Biochemist: The target is a DUF4411 family protein: MTALVSYSIDTSSIIHARRRAYPPDIFPSLWDRIEGLIQEHTLVATEEVLHELERQDDEIYRWASRQTEMFIPIDREIQPIVSGILLQHPNLIDVRRNRSGADPFVIALAIHRGSTVVTQEVPTNHPSRPHIPDVCAAVSIPCINILQLIREQGWSI

The starting design is an 85-residue minibinder: HMTYEEIVKEATKIFEEFLEELKKEYGEGSEDESSDLATVFNDLKELGGIRYLLKWIRYLLDEFDINEEEREKLKKRVKELLEEV

Co-folded model of the target and the binder:
Amino acid sequence: MTALVSYSIDTSSIIHARRRAYPPDIFPSLWDRIEGLIQEHTLVATEEVLHELERQDDEIYRWASRQTEMFIPIDREIQPIVSGILLQHPNLIDVRRNRSGADPFVIALAIHRGSTVVTQEVPTNHPSRPHIPDVCAAVSIPCINILQLIREQGWSI
Amino acid sequence: HMTYEEIVKEATKIFEEFLEELKKEYGEGSEDESSDLATVFNDLKELGGIRYLLKWIRYLLDEFDINEEEREKLKKRVKELLEEV
């Protein structure tokens, strides 16, 4: 049944993967496989992720813009889920860290689609300062990092 | 001829020296970055590609502002390890 698993990825994980962990010049086959998941609609992101990439990194934004099937529009089905997340976890949005209006949309997309969140964030285990994994646990959404994604796909580098 | 384990051990030393140079250059501002890079280092070790781990360290040596003399010493050591692989 793993062929039906899909993923919702956050902004900081795309940046971290391309700039730090898995630069495409060094790991081109990994990125070919990631783009394969995007083309299959297995790996998606909320449109808000694309907007944040535009503000944060021109080169990554250009790459993301070429992934025409990757970004899911924010619509009337997603917005109530976002509102519910923010009602229960208001501190998920922390403007002082400059992280993100996108994080609740990443999780809401995963709830809506029944998918797994992909994030490099580490849980705080502190309700007053939740990260994406903390909220995913509270709403019973699987949450993995990119290494775990590689292992779930059975890829080798 | 170095063994795989000896190469990994030397790569680890080079990476740790890089993190020390990063700390000298950026002080407390480098702590979060160093922690993130250490996590990536361990992830790449788990994936098992020593050639890719060495190329990644070489990438880091060029990506960050550190003391130029130390950068060149570390780059030479990485080059020597890549020749062993």

Where do they meet?

Structural biologist: The binder's helix 2 forms salt bridges from Glu33 to target Arg20 and from Glu46 to target Arg151, while its Val40, Leu44 and Leu47 cover nonpolar surface. From helix 3, Tyr52 lies against target Ile26, Phe27 and Ile157, and Trp56 and Tyr59 hydrogen-bond to the target backbone. All structures and binding effects here are computed and would need confirming by experiment.

Biochemist: With that as our template, what do Trp56Leu and Tyr59Phe do?

Structural biologist: Predicted affinity decreases sharply. In the template, Trp56 bonds to the backbone of target Arg20 and Tyr59 to that of Arg19, and both rings touch target Pro23. Neither new side chain can donate a hydrogen bond, which may explain the loss, but the variant cannot be placed reliably.

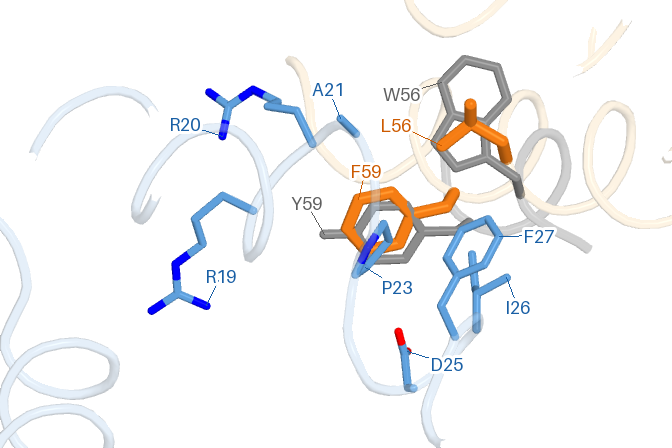
Trp56Leu and Tyr59Phe, with old side chains gray, new ones orange, and target residues including Arg19, Arg20 and Pro23 blue. The close-ups each come from a single predicted structure, whose polar contacts are dashed; the text follows the consensus of the predictions, so the two can differ.

Biochemist: And Trp56Leu with Tyr59Trp?

Structural biologist: This pair is also predicted to be highly deleterious, and its binding geometry is uncertain. Tryptophan at 59 offers a ring and a donor, though differently arranged from tyrosine's. The shared leucine at 56 could account for both results.

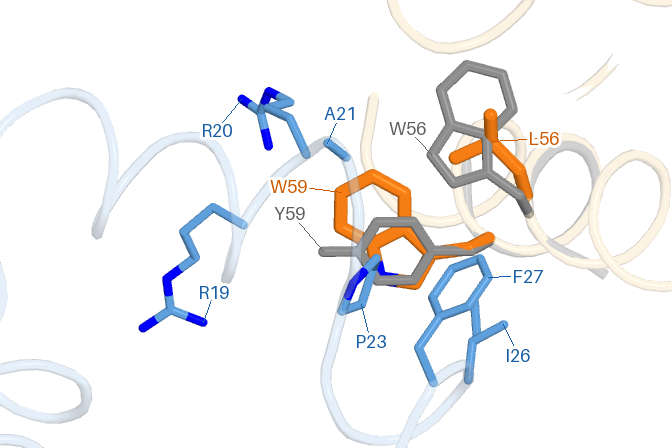
Trp56Leu and Tyr59Trp, overlaid on the template's pose, near target Arg19, Arg20 and Pro23.

Biochemist: What about Thr3Ser, Glu33Asp and Asp62Gly?

Structural biologist: Predicted affinity increases greatly, and this variant becomes the template. Binder positions 3, in a loop, and 62, in helix 3, make no lasting target contact before or after. Asp33 keeps the salt bridge to target Arg20, which gains another from binder Asp36 and a contact with binder Leu37. The shorter acid may let helix 2 settle closer, although no edit is tested alone.

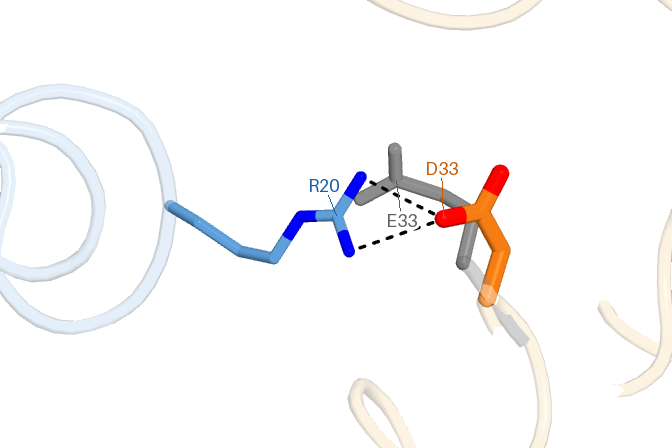
Glu33Asp beside target Arg20.

Biochemist: How do Asp36Glu and Asp43Asn fare?

Structural biologist: They are predicted to impair binding severely. Glu36, like the aspartate, engages target His16 and Arg20, and residue 43 still rests on target Leu147. Binder Leu37 loses its contact with Arg20, but the contacts hardly explain so large a drop. Extra length at 36 or lost charge at 43 might matter.

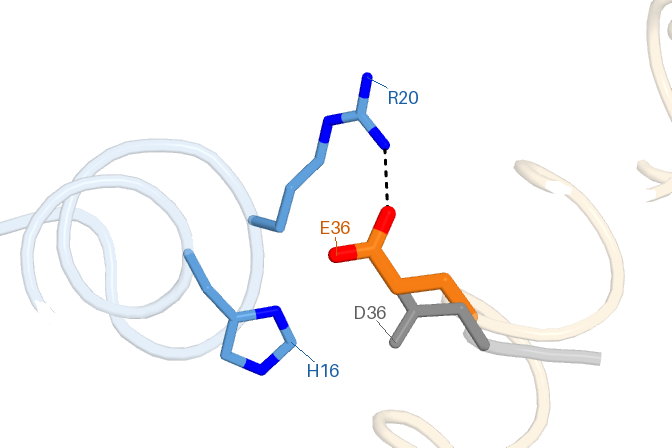
Asp36Glu with target His16 and Arg20.

Biochemist: What happens with Asp36Thr and Trp56Leu?

Structural biologist: The pair is expected to reduce affinity greatly. No dependable complex emerges, but threonine lacks the charge for Asp36's salt bridge, and leucine lacks Trp56's donor. The hold on both the side chain and backbone of target Arg20 probably suffers.

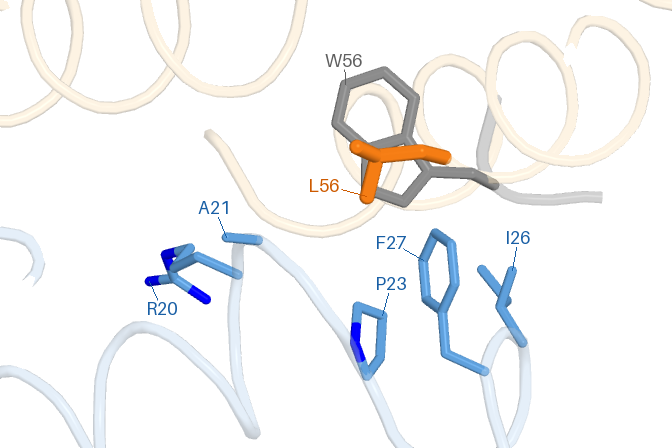
Trp56Leu near target Arg20, Ala21 and Pro23.

Biochemist: And Asp33Asn with Tyr52Asn?

Structural biologist: That is predicted to be damaging. Asn52 still touches target Ile26 and Phe27, and trades the ring's contact with Ile157 for a backbone hydrogen bond. Neutral Asn33 disengages, binder Asp36 loses its bonds to target His16 and Arg20, and binder Leu37 leaves Arg20. These losses seem to outweigh small gains in helix 3 packing.

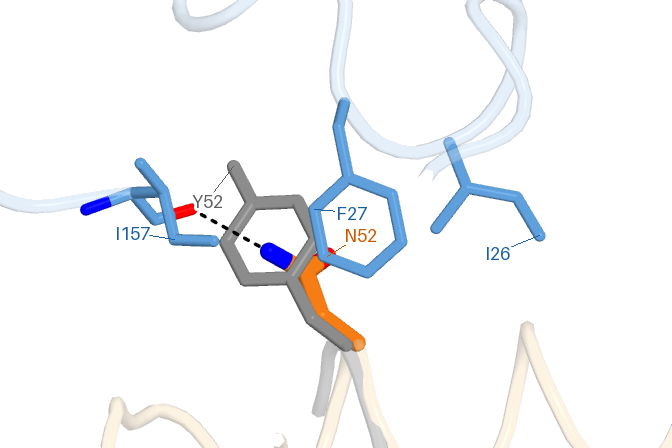
Tyr52Asn among target Ile26, Phe27 and Ile157.

Biochemist: What of Asp33Asn, Asp36Pro and Phe64Leu?

Structural biologist: Predicted affinity decreases steeply, leaving no trustworthy pose. Both acids that paired with target Arg20 are gone, and proline may distort helix 2. The binder's loop residue Phe64 only grazed that arginine, so it seems a less likely cause.

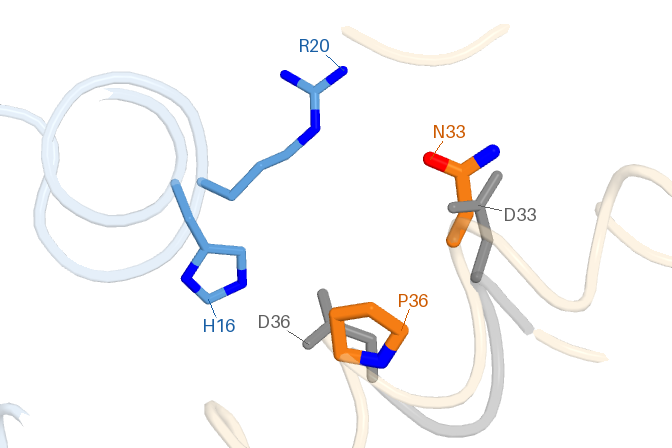
Asp33Asn and Asp36Pro near target His16 and Arg20.

Biochemist: What do Glu46Gly and Val85Ala do?

Structural biologist: They are predicted to be beneficial, and both join the template. Glycine gives up the salt bridge to target Arg151 and scarcely reaches it, while the binder's terminal residue 85 has no stable contact in either form. The contacts don't explain the gain, but that bridge appears dispensable.

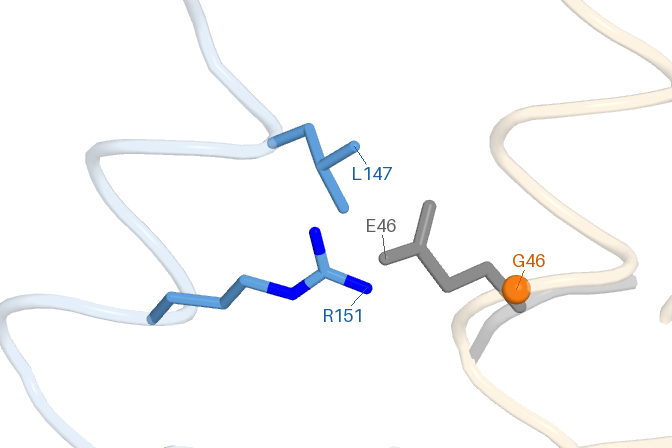
Glu46Gly beside target Leu147 and Arg151.

Biochemist: How about Val40Ile with Leu47Ile?

Structural biologist: The combination is predicted to be neutral, so the template stays. Where valine met only target Ala21, the larger Ile40 also reaches His16 and Arg20. Ile47 keeps target Leu147 and Ile157 but loses Ile150. A gain and a loss may cancel, or neither may matter much.

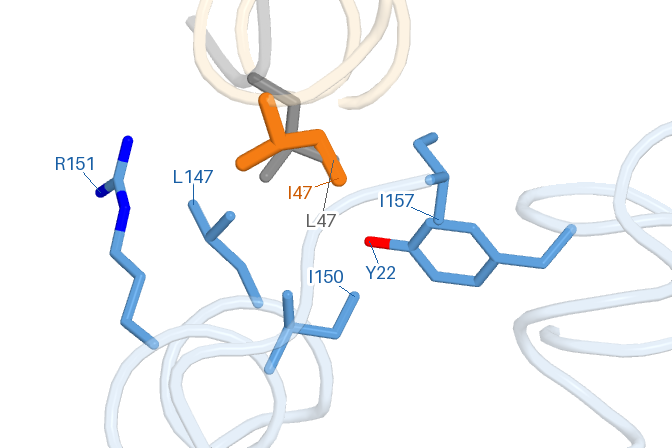
Leu47Ile among target Leu147, Ile150 and Ile157.

Biochemist: And Asp33Asn, Tyr52Val and Phe64Leu?

Structural biologist: Together they are predicted to impair binding greatly. Target Arg20 loses its salt bridges, and the small Val52 keeps target Phe27 but not Ile26 or Ile157. The binder shifts, its Leu44 leaving target Tyr22 and its Leu47 leaving target Leu147. New contacts from binder Trp56, Leu60 and Leu64 apparently cannot compensate.

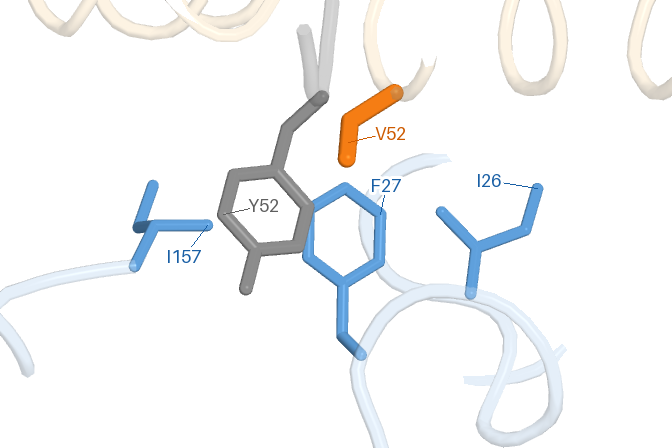
Tyr52Val with target Ile26, Phe27 and Ile157.

Biochemist: What comes of Leu47Tyr and Tyr59Ile?

Structural biologist: They are predicted to be very damaging, and the binder's placement is unresolved. Tyrosine may be too bulky where Leu47 fitted against target Leu147, Ile150 and Ile157. Isoleucine at 59 removes both the hydroxyl that bonded to target Arg19 and the ring that covered Pro23 and Ile26.

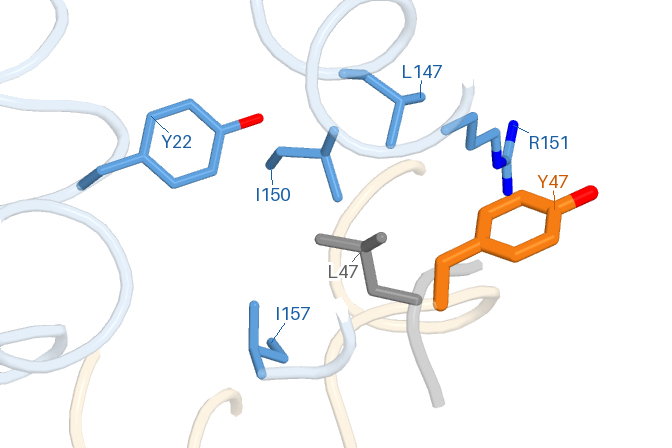
Leu47Tyr, overlaid on the template's pose, near target Leu147, Ile150 and Ile157.

Biochemist: What about Val40Ile, Gly46Ser and Tyr52Gln?

Structural biologist: This set is expected to enhance affinity and becomes the template. Ile40 again spans target His16, Arg20 and Ala21, and Ser46 adds a hydrogen bond to target Arg151. Gln52 keeps contact with target Ile26 and Phe27 and bonds to the backbone of Ile157, which binder Leu47 no longer touches. Any of these edits could contribute. Asn52 made the same contacts, hinting that Asp33Asn caused that variant's decline.

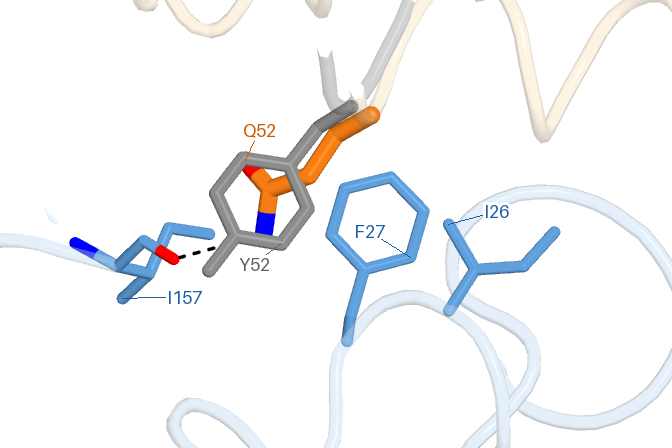
Tyr52Gln among target Ile26, Phe27 and Ile157.

Biochemist: How do Leu37Gln and Trp56Tyr fare?

Structural biologist: Predicted affinity decreases markedly, with no reliable arrangement to inspect. Glutamine puts a polar group where Leu37 lay against target Arg20. Tyrosine is aromatic and can donate a hydrogen bond, but its hydroxyl may miss the backbone that Trp56 reached.

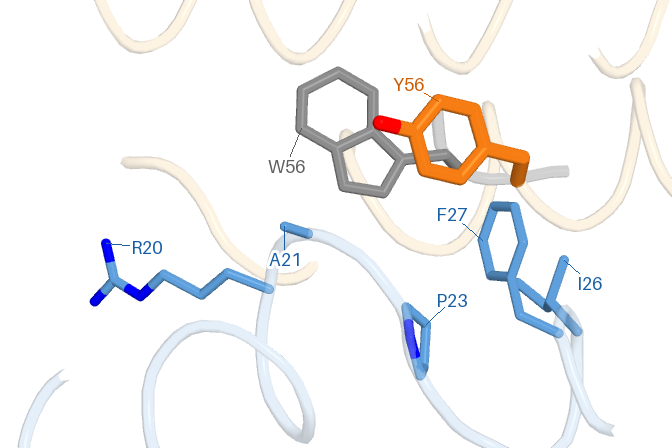
Trp56Tyr near target Arg20, Ala21 and Pro23.

Biochemist: And Leu37Trp, Ser46Pro and Tyr59Pro?

Structural biologist: These are predicted to be strongly deleterious. The pose is uncertain, but the prolines remove side chains that bonded to target Arg151 and Arg19, and may kink both interface helices. Tryptophan could also crowd target Arg20.

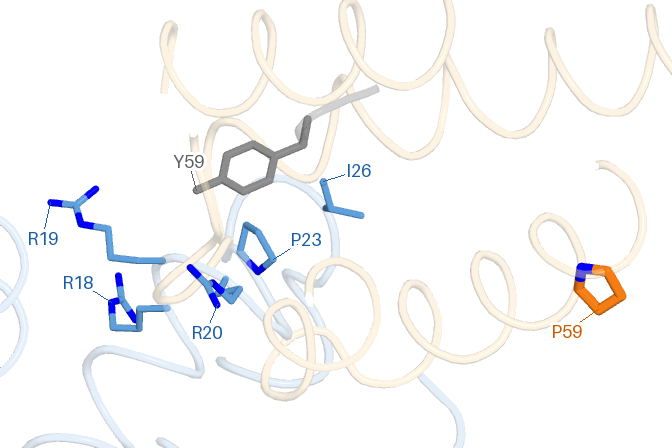
Tyr59Pro, overlaid on the template's pose, near target Arg19, Pro23 and Ile26.

Biochemist: What do Asp43Phe and Trp56Leu do?

Structural biologist: They are expected to reduce affinity drastically. Phenylalanine replaces a small acid beside target Leu147, but its effect cannot be separated from the loss of Trp56's bond to target Arg20. As with every variant carrying Leu56, no convincing complex is predicted.

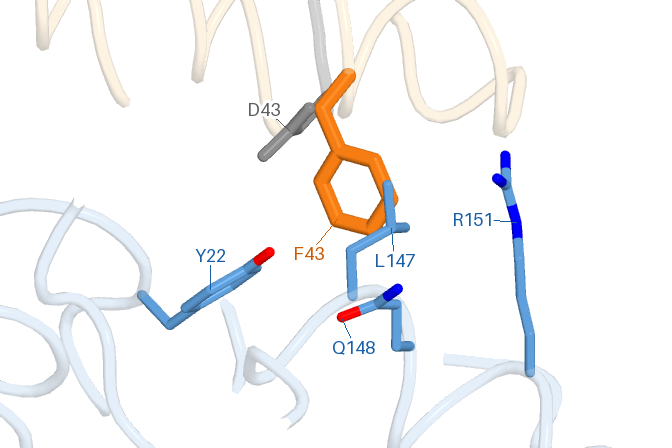
Asp43Phe, overlaid on the template's pose, near target Leu147 and Arg151.

Biochemist: Which design comes out best?

Structural biologist: The current template, with predicted affinity far above the starting design's. It carries Thr3Ser, Glu33Asp, Val40Ile, Glu46Ser, Tyr52Gln, Asp62Gly and Val85Ala, and its interface is modelled confidently. Its sequence is: HMSYEEIVKEATKIFEEFLEELKKEYGEGSEDDSSDLATIFNDLKSLGGIRQLLKWIRYLLGEFDINEEEREKLKKRVKELLEEA

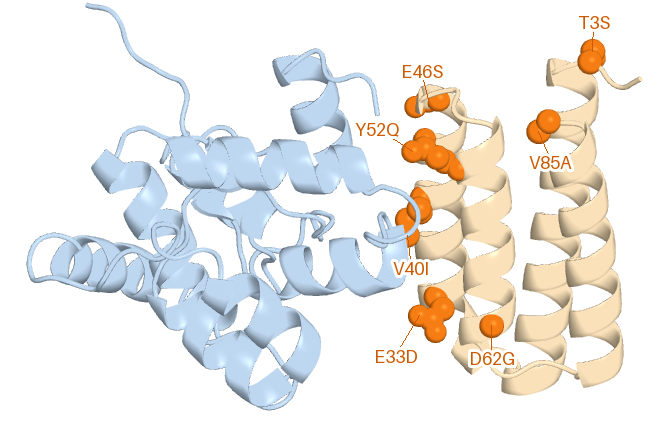
The final complex, with the target pale blue, the binder pale orange, and side chains that differ from the start as orange spheres.

Biochemist: So what does this target want from a binder?

Structural biologist: The predictions favor surrounding target Arg20, with aspartates at binder positions 33 and 36 for its charge and aliphatic residues at 37 and 40 alongside. They favor binder Trp56 and Tyr59, whose side chains donate hydrogen bonds to the target backbone. Leucines at 44 and 47 suit the nonpolar surface of target Tyr22, Phe27, Leu147 and Ile150. Binder position 46 can be small and uncharged, and glutamine at 52 combines packing with a backbone bond.

They argue against neutralizing the interface aspartates, replacing Trp56 or Tyr59, adding bulk at 47, or putting proline in the helices. Because the edits always come in groups, each preference remains an inference.